# Mutating a helical minibinder against a DUF5082 protein

The starting design was a 71-residue, three-helix minibinder modelled against a DUF5082 domain-containing protein from Eubacteriales.

Target sequence: MSNHDRMEYLRDKIDEYRGYISELEEVCAFVRDMQSEIRNDHEEPIRSFDITSAGSWEGNLEKEAEDYRNEILCGIAAGQSLASDFISDVRNIIETLHEKIEDYESELSSLEAAQDDSGY

Starting design: RKEILFFVAQAVHPYLKLNSNGDIDEEEIVEEAVEKAKKFFGDDVDEEEVKEVARDLVKLIKDILEDLKEP

In silico complex, binder last:
């Protein structure tokens, strides 16, 4: 592969990986936005609702309502945990893409410097 | 669209870990994403849109991970 062909390959790879990073960052942003929506519009209202002041005062009925609410909140927490783990794993992929780009940019710069010296 | 990606991400997360150690069936991930979305939003979920988003995300991640494995 000639230096010209190698340089073109490196430029293409850098653009490709920057595109991947942009797509992955957008996915993470959408997931984080939904995590915030679920916390504010679903989890917090459910957690803050006072079952005892809502008039469910027989012992078995109140306990059953509390158990049902806790099951819902546990389900939300599990989903939020999985979403956070996904974001963390994608951020690791993004970091690897950045490292590859840095390596490619360094090689590209060396080839550009060699070409300029030759052409003087 | 963020609602769909949220449930797709939950289904895809085990794939990310297992893809470091093995392969997962794309269709299994898609079906799990639909199931999770239905549990939260009910039957009004556009199943075809969830499937499209799930397939697109799985393809993106698979392509990236395979490219990163090349020397």
């Amino acid at each position: 592969m000639s230096n010209h062909d190698r340089m073109e390959y490196l430029r293409d790879k850098i653009d490709e990986y920057r595109g991947y990073i942009s797509e992955l960052e957008e996915v993470c942003a959408f997931v984080r936005d939904m995590q915030s929506e679920i916390r504010n519009d679903h989890e917090e209202p459910i957690r803050s609702f006072d079952i005892t002041s809502a008039g469910s005062w027989e012992g078995n009925l109140e306990k059953e309502a509390e158990d049902y609410r806790n099951e819902i909140l546990c389900g939300i927490a599990a989903g939020q945990s999985l979403a956070s783990d996904f974001i963390s794993d994608v951020r690791n992929i993004i970091e690897t893409l950045h490292e590859k780009i840095e390596d490619y940019e360094s090689e590209l710069s060396s080839l550009e410097a060699a070409q300029d010296d030759s052409g003087y | 669209r963020k609602e769909i990606l949220f449930f797709v991400a939950q289904a895809v997360h085990p794939y990310l870990k297992l893809n470091s150690n093995g392969d997962i069936d794309e269709e299994e991930i898609v079906e799990e994403a639909v199931e999770k979305a239905k549990k939260f939003f009910g039957d009004d979920v556009d199943e075809e849109e969830v499937k499209e988003v799930a397939r697109d995300l799985v393809k993106l991640i698979k392509d990236i991970l395979e490219d990163l494995k090349e020397p």

The binder lay against a helical face of the target, mainly through helices 1 and 3. On helix 1, K2 formed a salt bridge with target E37, F6 sat among target M34, Q35, I38 and A83, and H13 hydrogen-bonded to target D89. Binder A9, V12, H13, L16 and L57 surrounded target F86. On helix 3, L60, I64, L65 and L68 covered a strip that included target Y17, Y20, I93 and L97, while D67 paired with target K13.

All structures and effects on binding here were computed predictions, not measurements. Each variant was built on and compared with the template, the best design up to that point. Mutations always refer to the binder.

## 1. A9->D/L60->K

This variant was predicted to bind more weakly than the template. D9 placed a carboxylate against target V31 and F86, a nonpolar setting likely to penalize charge. L60 had rested on target Y20 and E23, whereas K60 only grazed E23 and formed no salt bridge. Either mutation could have been responsible.

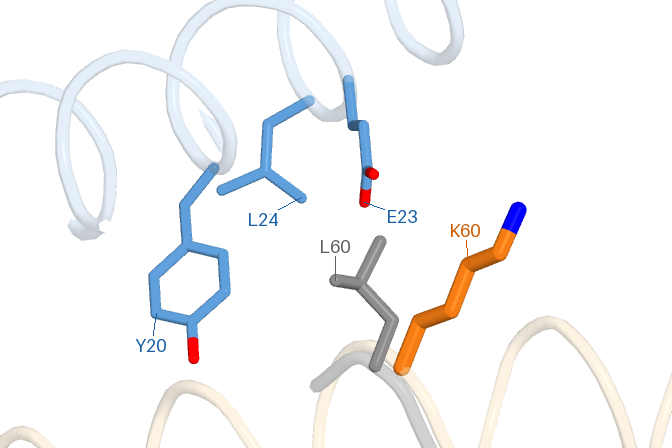
L60->K beside target Y20, E23 and L24, with the old side chain gray, the new one orange and target residues blue. Here and below, any dashes link polar atoms that lie close in one sampled model; the text counts only contacts that most of the models share.

## 2. F6->N/D67->F

Predicted binding was sharply reduced, and the complex could not be modelled reliably. The mutations removed the ring lying against target M34 and I38, along with the salt bridge to target K13. Small, polar asparagine may have been a poor substitute for that ring, but there were no dependable new contacts to check.

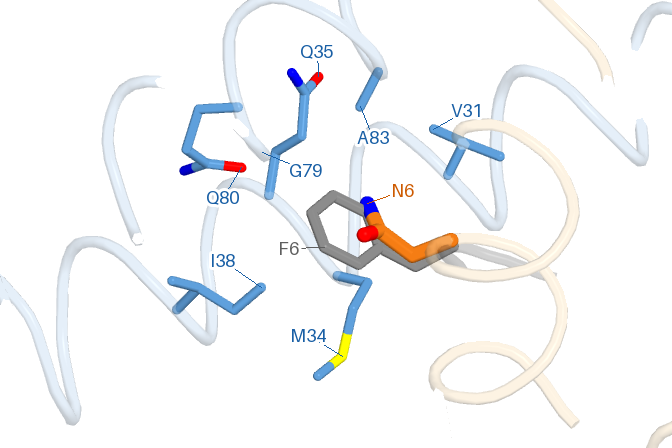
F6->N near target M34, Q35, I38 and A83.

## 3. F6->I/A9->D/F41->M/L60->M

The combination underperformed in silico. I6 kept the phenylalanine's neighbors, but D9 again set a charge against target F86, and M60 lost target Y20. On helix 2, M41 gave up a faint contact with target M34. Binder K2 also lost its salt bridge, leaving several possible causes.

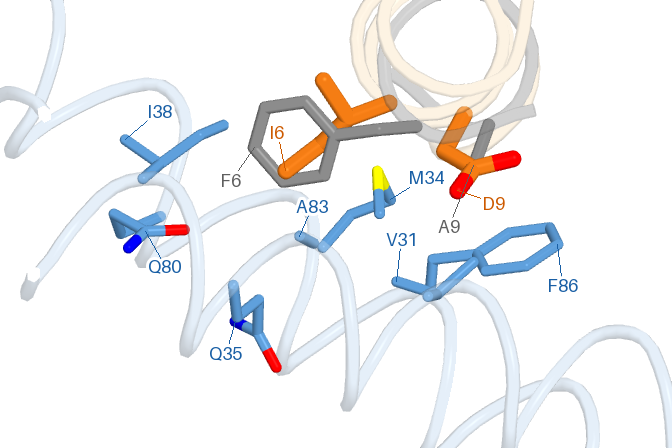
F6->I and A9->D near target M34, I38 and F86.

## 4. R1->F/F6->Y

Predicted binding was essentially unchanged, so the template stayed. F1 settled against target F30, which the arginine had only brushed. Y6 kept the ring's contacts and added hydrogen bonds to target Q80 and the backbone of G79 and Q80. The contacts did not explain why these additions brought no net gain.

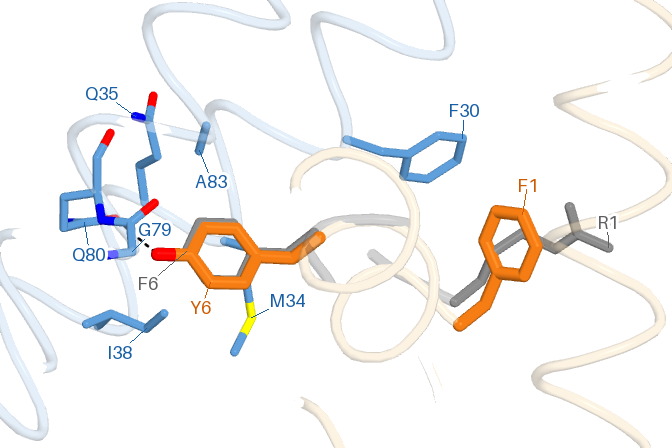
F6->Y and R1->F near target F30, M34, G79 and Q80.

## 5. L5->T/A9->L/I64->V/D67->N

These mutations were computed to be unfavorable. T5 and V64 kept their target partners with smaller side chains, and N67 traded the salt bridge to target K13 for hydrogen bonds. L9 reached target V31, but binder F6 lost target Q35 and A83, suggesting that extra bulk at position 9 had shifted helix 1.

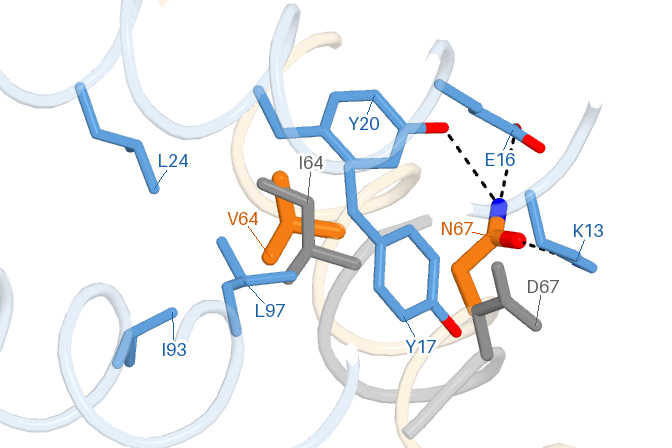
D67->N and I64->V near target K13, Y17, Y20 and L97.

## 6. K2->F/V12->L/D63->N/D67->G

The variant performed about as well as the template in silico and was not kept. F2 lay along target F30, D33, M34 and E37 without the lysine's salt bridge. L12 still met target F86, and N63 remained marginal. G67 kept only a backbone hydrogen bond to target Y17. Both lost salt bridges were apparently dispensable or compensated here.

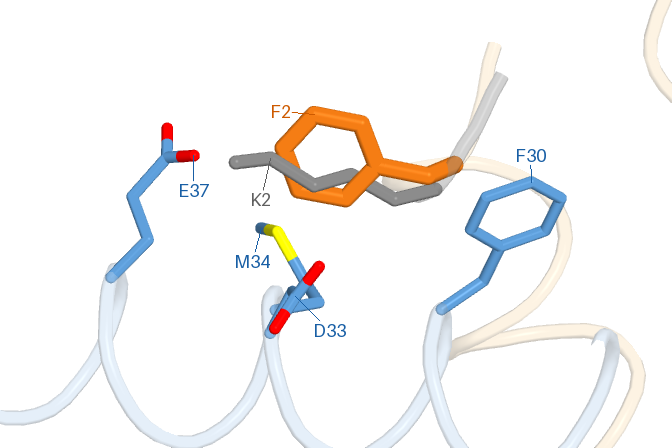
K2->F near target F30, D33, M34 and E37.

## 7. K2->L/F6->H

Predicted binding again held level, and the template was retained. L2 touched only target F30. H6 kept the phenylalanine's neighbors and hydrogen-bonded to target Q80, suggesting that this site could accommodate a polar ring.

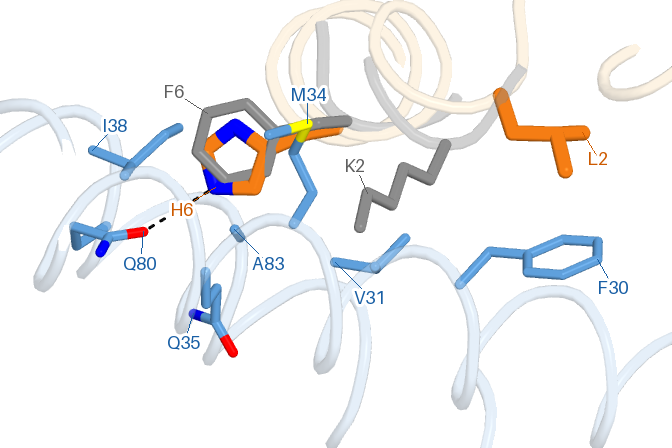
F6->H and K2->L near target F30, M34, I38 and Q80.

## 8. K2->R/F6->A/Q10->E/D63->P

This set was predicted to bind worse. R2 preserved the salt bridge to target E37, but A6 was too short to reach the ring's former partners. E10 kept target L82 and lost G79. P63 made no lasting contact and put a proline inside helix 3. The vacated site at position 6 and a distorted helix were both plausible causes.

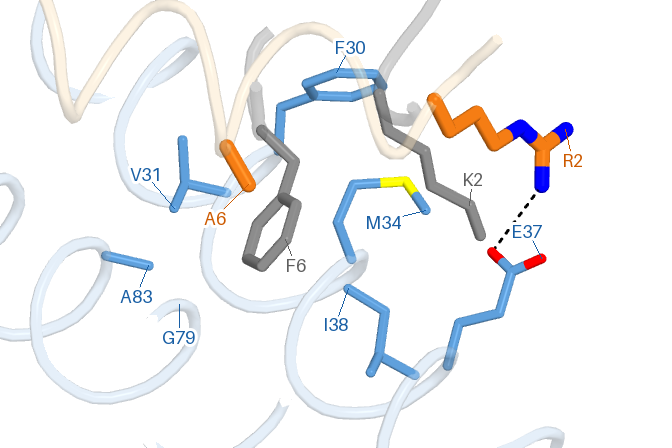
K2->R and F6->A near target F30, M34, E37 and I38.

## 9. V12->I/K17->L

No clear change in binding was predicted, and neither mutation was kept. I12 met target F86 as valine had, while L17 lost only a glancing contact with target D89. Position 12 seemed to tolerate a slightly larger aliphatic side chain.

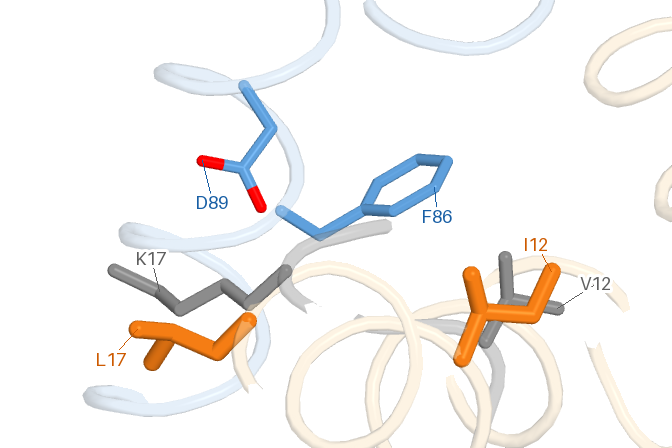
V12->I and K17->L near target F86 and D89.

## 10. K2->N/E3->V/A9->M/H13->Y

The template outperformed this variant in silico. N2 largely withdrew from the target, and V3 kept target M34 while removing a negative charge near target E37. M9 and Y13 both reached target L82, with Y13 still hydrogen-bonded to target D89. However, binder F6, Q10 and V12 lost contacts, as though the larger residues had pushed helix 1 out of place.

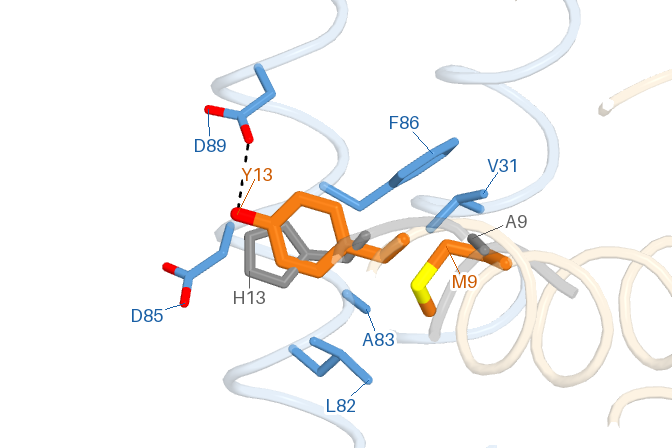
H13->Y and A9->M near target L82, F86 and D89.

## 11. L5->M/F6->Y

This pair was predicted to bind more tightly and became the template. M5 kept target F30 and extended to V27. Y6 retained the ring's contacts while hydrogen-bonding to the side chain and backbone of target Q80. The same tyrosine had brought no gain alongside R1->F, so the benefit could have come from methionine or from the pairing.

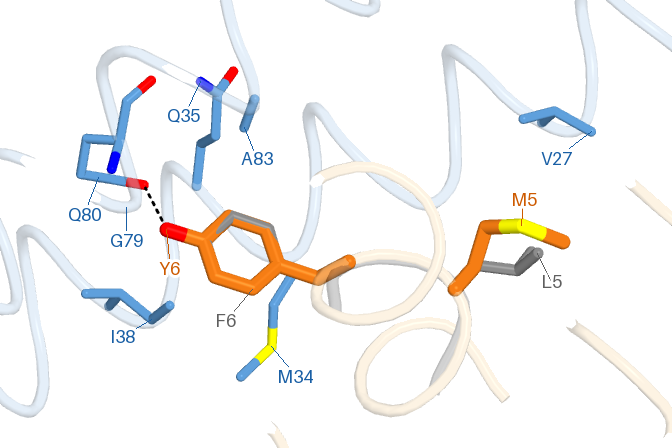
F6->Y and L5->M near target V27, M34, I38 and Q80.

## 12. H13->K/D67->L

Predicted binding was improved, and both mutations were carried forward. Binder K13 replaced a hydrogen bond to target D89 with a salt bridge while staying against target D85 and F86. L67 lay on target E16, Y17 and Y20, removing a likely repulsion from E16. It gave up the salt bridge to target K13, which binder E70 took over. Better charge matching at either site could have explained the gain.

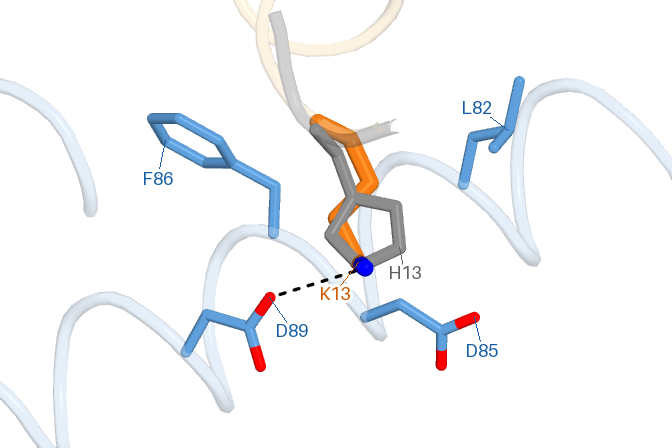
H13->K near target L82, D85, F86 and D89.

## 13. E3->D/M5->R/L16->V/L60->F

The variant was predicted to bind far more weakly, with no trustworthy placement on the target. D3 shortened an acidic residue, and R5 brought charge to a position facing target V27 and F30. V16 shortened a side chain on target F86, while F60 added bulk where leucine had met target Y20, E23 and L24. The cause could not be assigned.

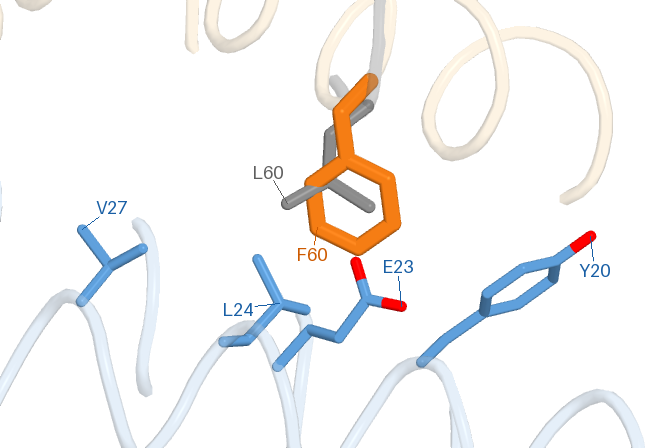
L60->F near target Y20, E23, L24 and V27.

## 14. Y6->F/D63->E/L67->M/E70->S

Together these were computed to be strongly unfavorable. F6 kept the ring's contacts but lost the hydrogen bonds to target Q80, and binder Q10 lost its bond to the target G79 backbone. E63 drew away from target Y20, M67 lost target E16, and S70 left target K13 without a salt bridge. Losing polar anchors on both helices may have accounted for the large drop.

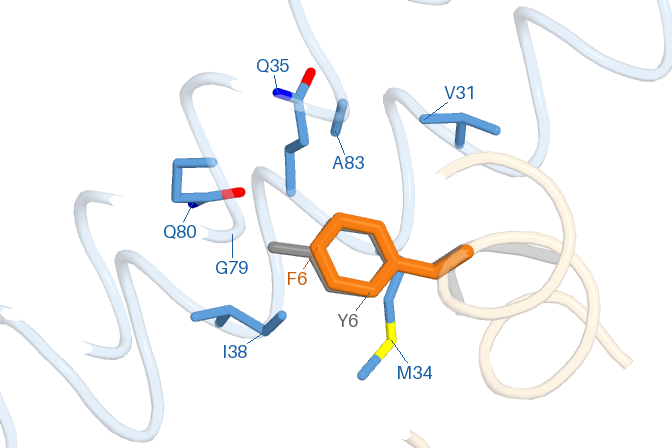
Y6->F near target M34, I38, G79 and Q80.

## 15. Q10->E/L16->I/L60->F/D63->L

Predicted binding fell steeply, and the binder's position became uncertain. E10 removed an amide that had hydrogen-bonded to the target G79 backbone, I16 altered a contact with target F86, and F60 and L63 changed the surface facing target Y20. L60->F had also been present in variant 13, making it a suspect, though it was never tested alone.

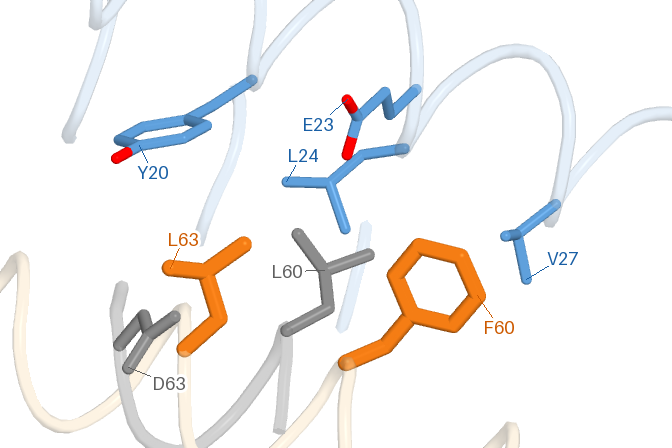
L60->F and D63->L near target Y20, E23, L24 and V27.

## 16. A9->V/K13->F

This pair underperformed in silico. F13 gained target L82 but lost the salt bridge to target D89. V9 reached target V31, while binder Y6 lost target Q35 and binder Q10 lost target G79. As in variants 5 and 10, a larger residue at position 9 coincided with lost contacts nearby, consistent with crowding.

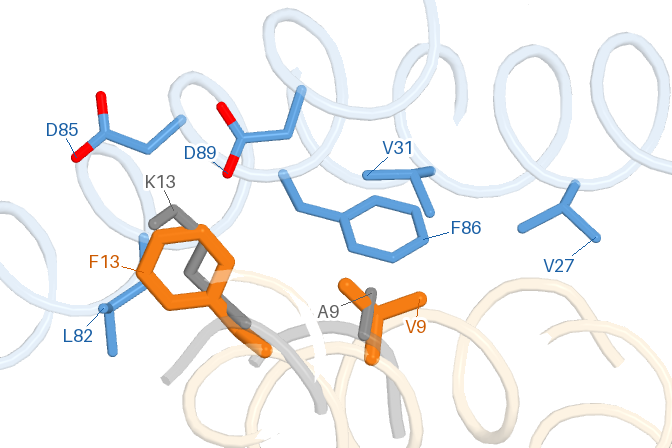
K13->F and A9->V near target V31, L82, F86 and D89.

## 17. M5->V/E70->L

The variant was predicted to bind about as well as the template, which stayed in place. V5 kept target F30 but no longer reached V27, and L70 dropped the salt bridge to target K13. Neither interaction appeared essential in this background.

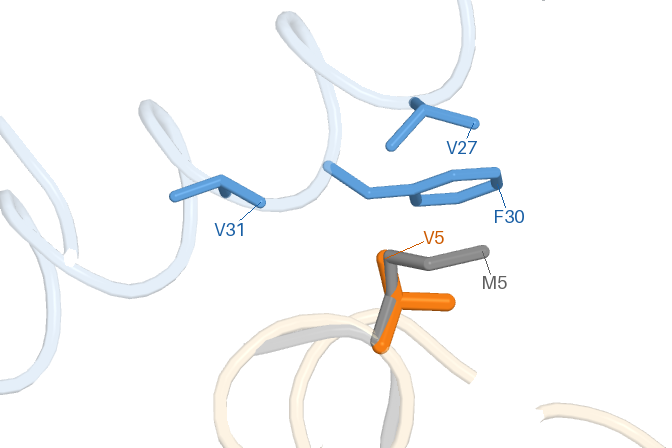
M5->V near target V27, F30 and V31.

## 18. K13->R/F40->L/L57->A/D63->E

Much weaker binding was predicted. R13 formed salt bridges with target D85 and D89, and E63 hydrogen-bonded to target Y20. However, L40 lost target M34 and H42, and A57 lost target V27 and F86. The new polar contacts probably could not offset the missing hydrophobic bulk, which may also have supported the binder's fold.

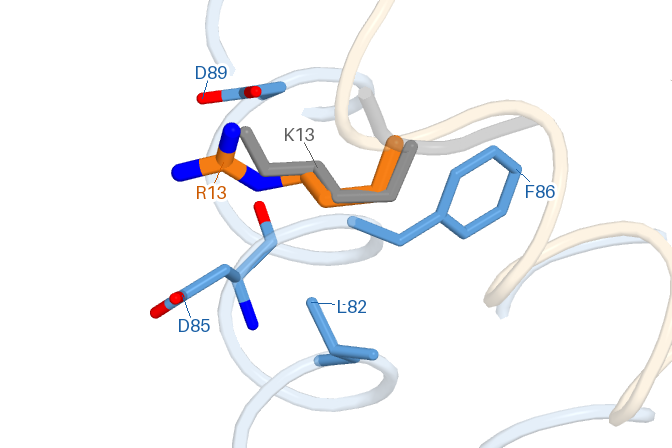
K13->R near target L82, D85, F86 and D89.

## 19. E28->A/E35->F/L67->E/P71->N

This variant outperformed the template in silico and replaced it. E67 took over the salt bridge to target K13 from binder E70 and hydrogen-bonded to target Y17, though it sat near target E16. Binder L68 regained target K100, which the terminal N71 only skimmed. A28 and F35 on helix 2 made no steady target contact, but removing their negative charges may have suited this acidic target. No single mutation could be credited.

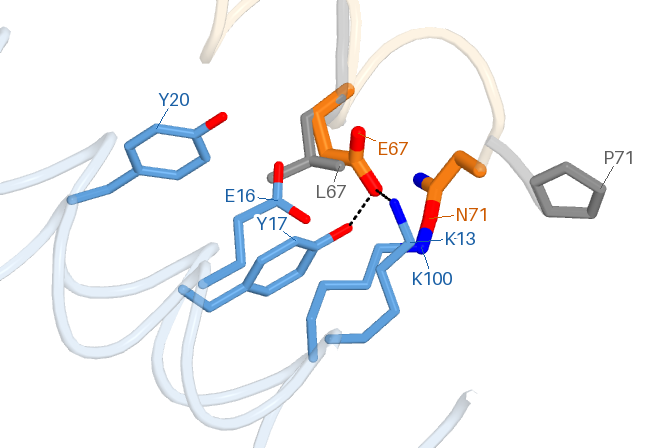
L67->E and P71->N near target K13, E16, Y17 and K100.

## The final design and what the target wants

Variant 19 was the best overall. It was predicted to bind far better than the starting design, with a confidently modelled interface, and carried L5->M/F6->Y/H13->K/E28->A/E35->F/D67->E/P71->N.

Final design: RKEIMYFVAQAVKPYLKLNSNGDIDEEAIVEEAVFKAKKFFGDDVDEEEVKEVARDLVKLIKDILEELKEN

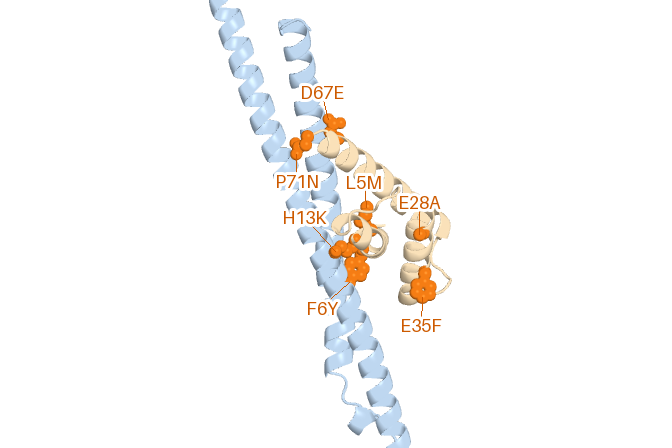
The final complex, with the target pale blue, the binder pale orange and side chains that differ from the start as orange spheres.

The predictions favored a hydrophobic interface with well-placed polar anchors, although every inference rested on combined mutations. On binder helix 1, position 6 suited a ring against target M34 and I38, preferably tyrosine, which also hydrogen-bonded to target Q80. Position 5 suited a nonpolar residue against target F30, position 10 a glutamine by target G79, and position 13 a lysine paired with target D89. Alanine was favored at position 9, where every larger or charged replacement came in a variant with weaker predicted binding.

The best designs kept aliphatic side chains at binder positions 12, 16 and 57 around target F86, with F40 contributing from helix 2. On helix 3, they kept L60, I64 and L68 along the strip formed by target Y20, L24 and L97. Position 67 accepted either leucine against the target tyrosines or glutamate paired with target K13, and positions 2 and 70 appeared flexible.

The predictions argued against small side chains at binder position 6, glutamate at 10, phenylalanine or tyrosine at 13, replacing L60, and shrinking F40 and L57 together. New contacts offered little when they came at the expense of those already holding the helices against the target.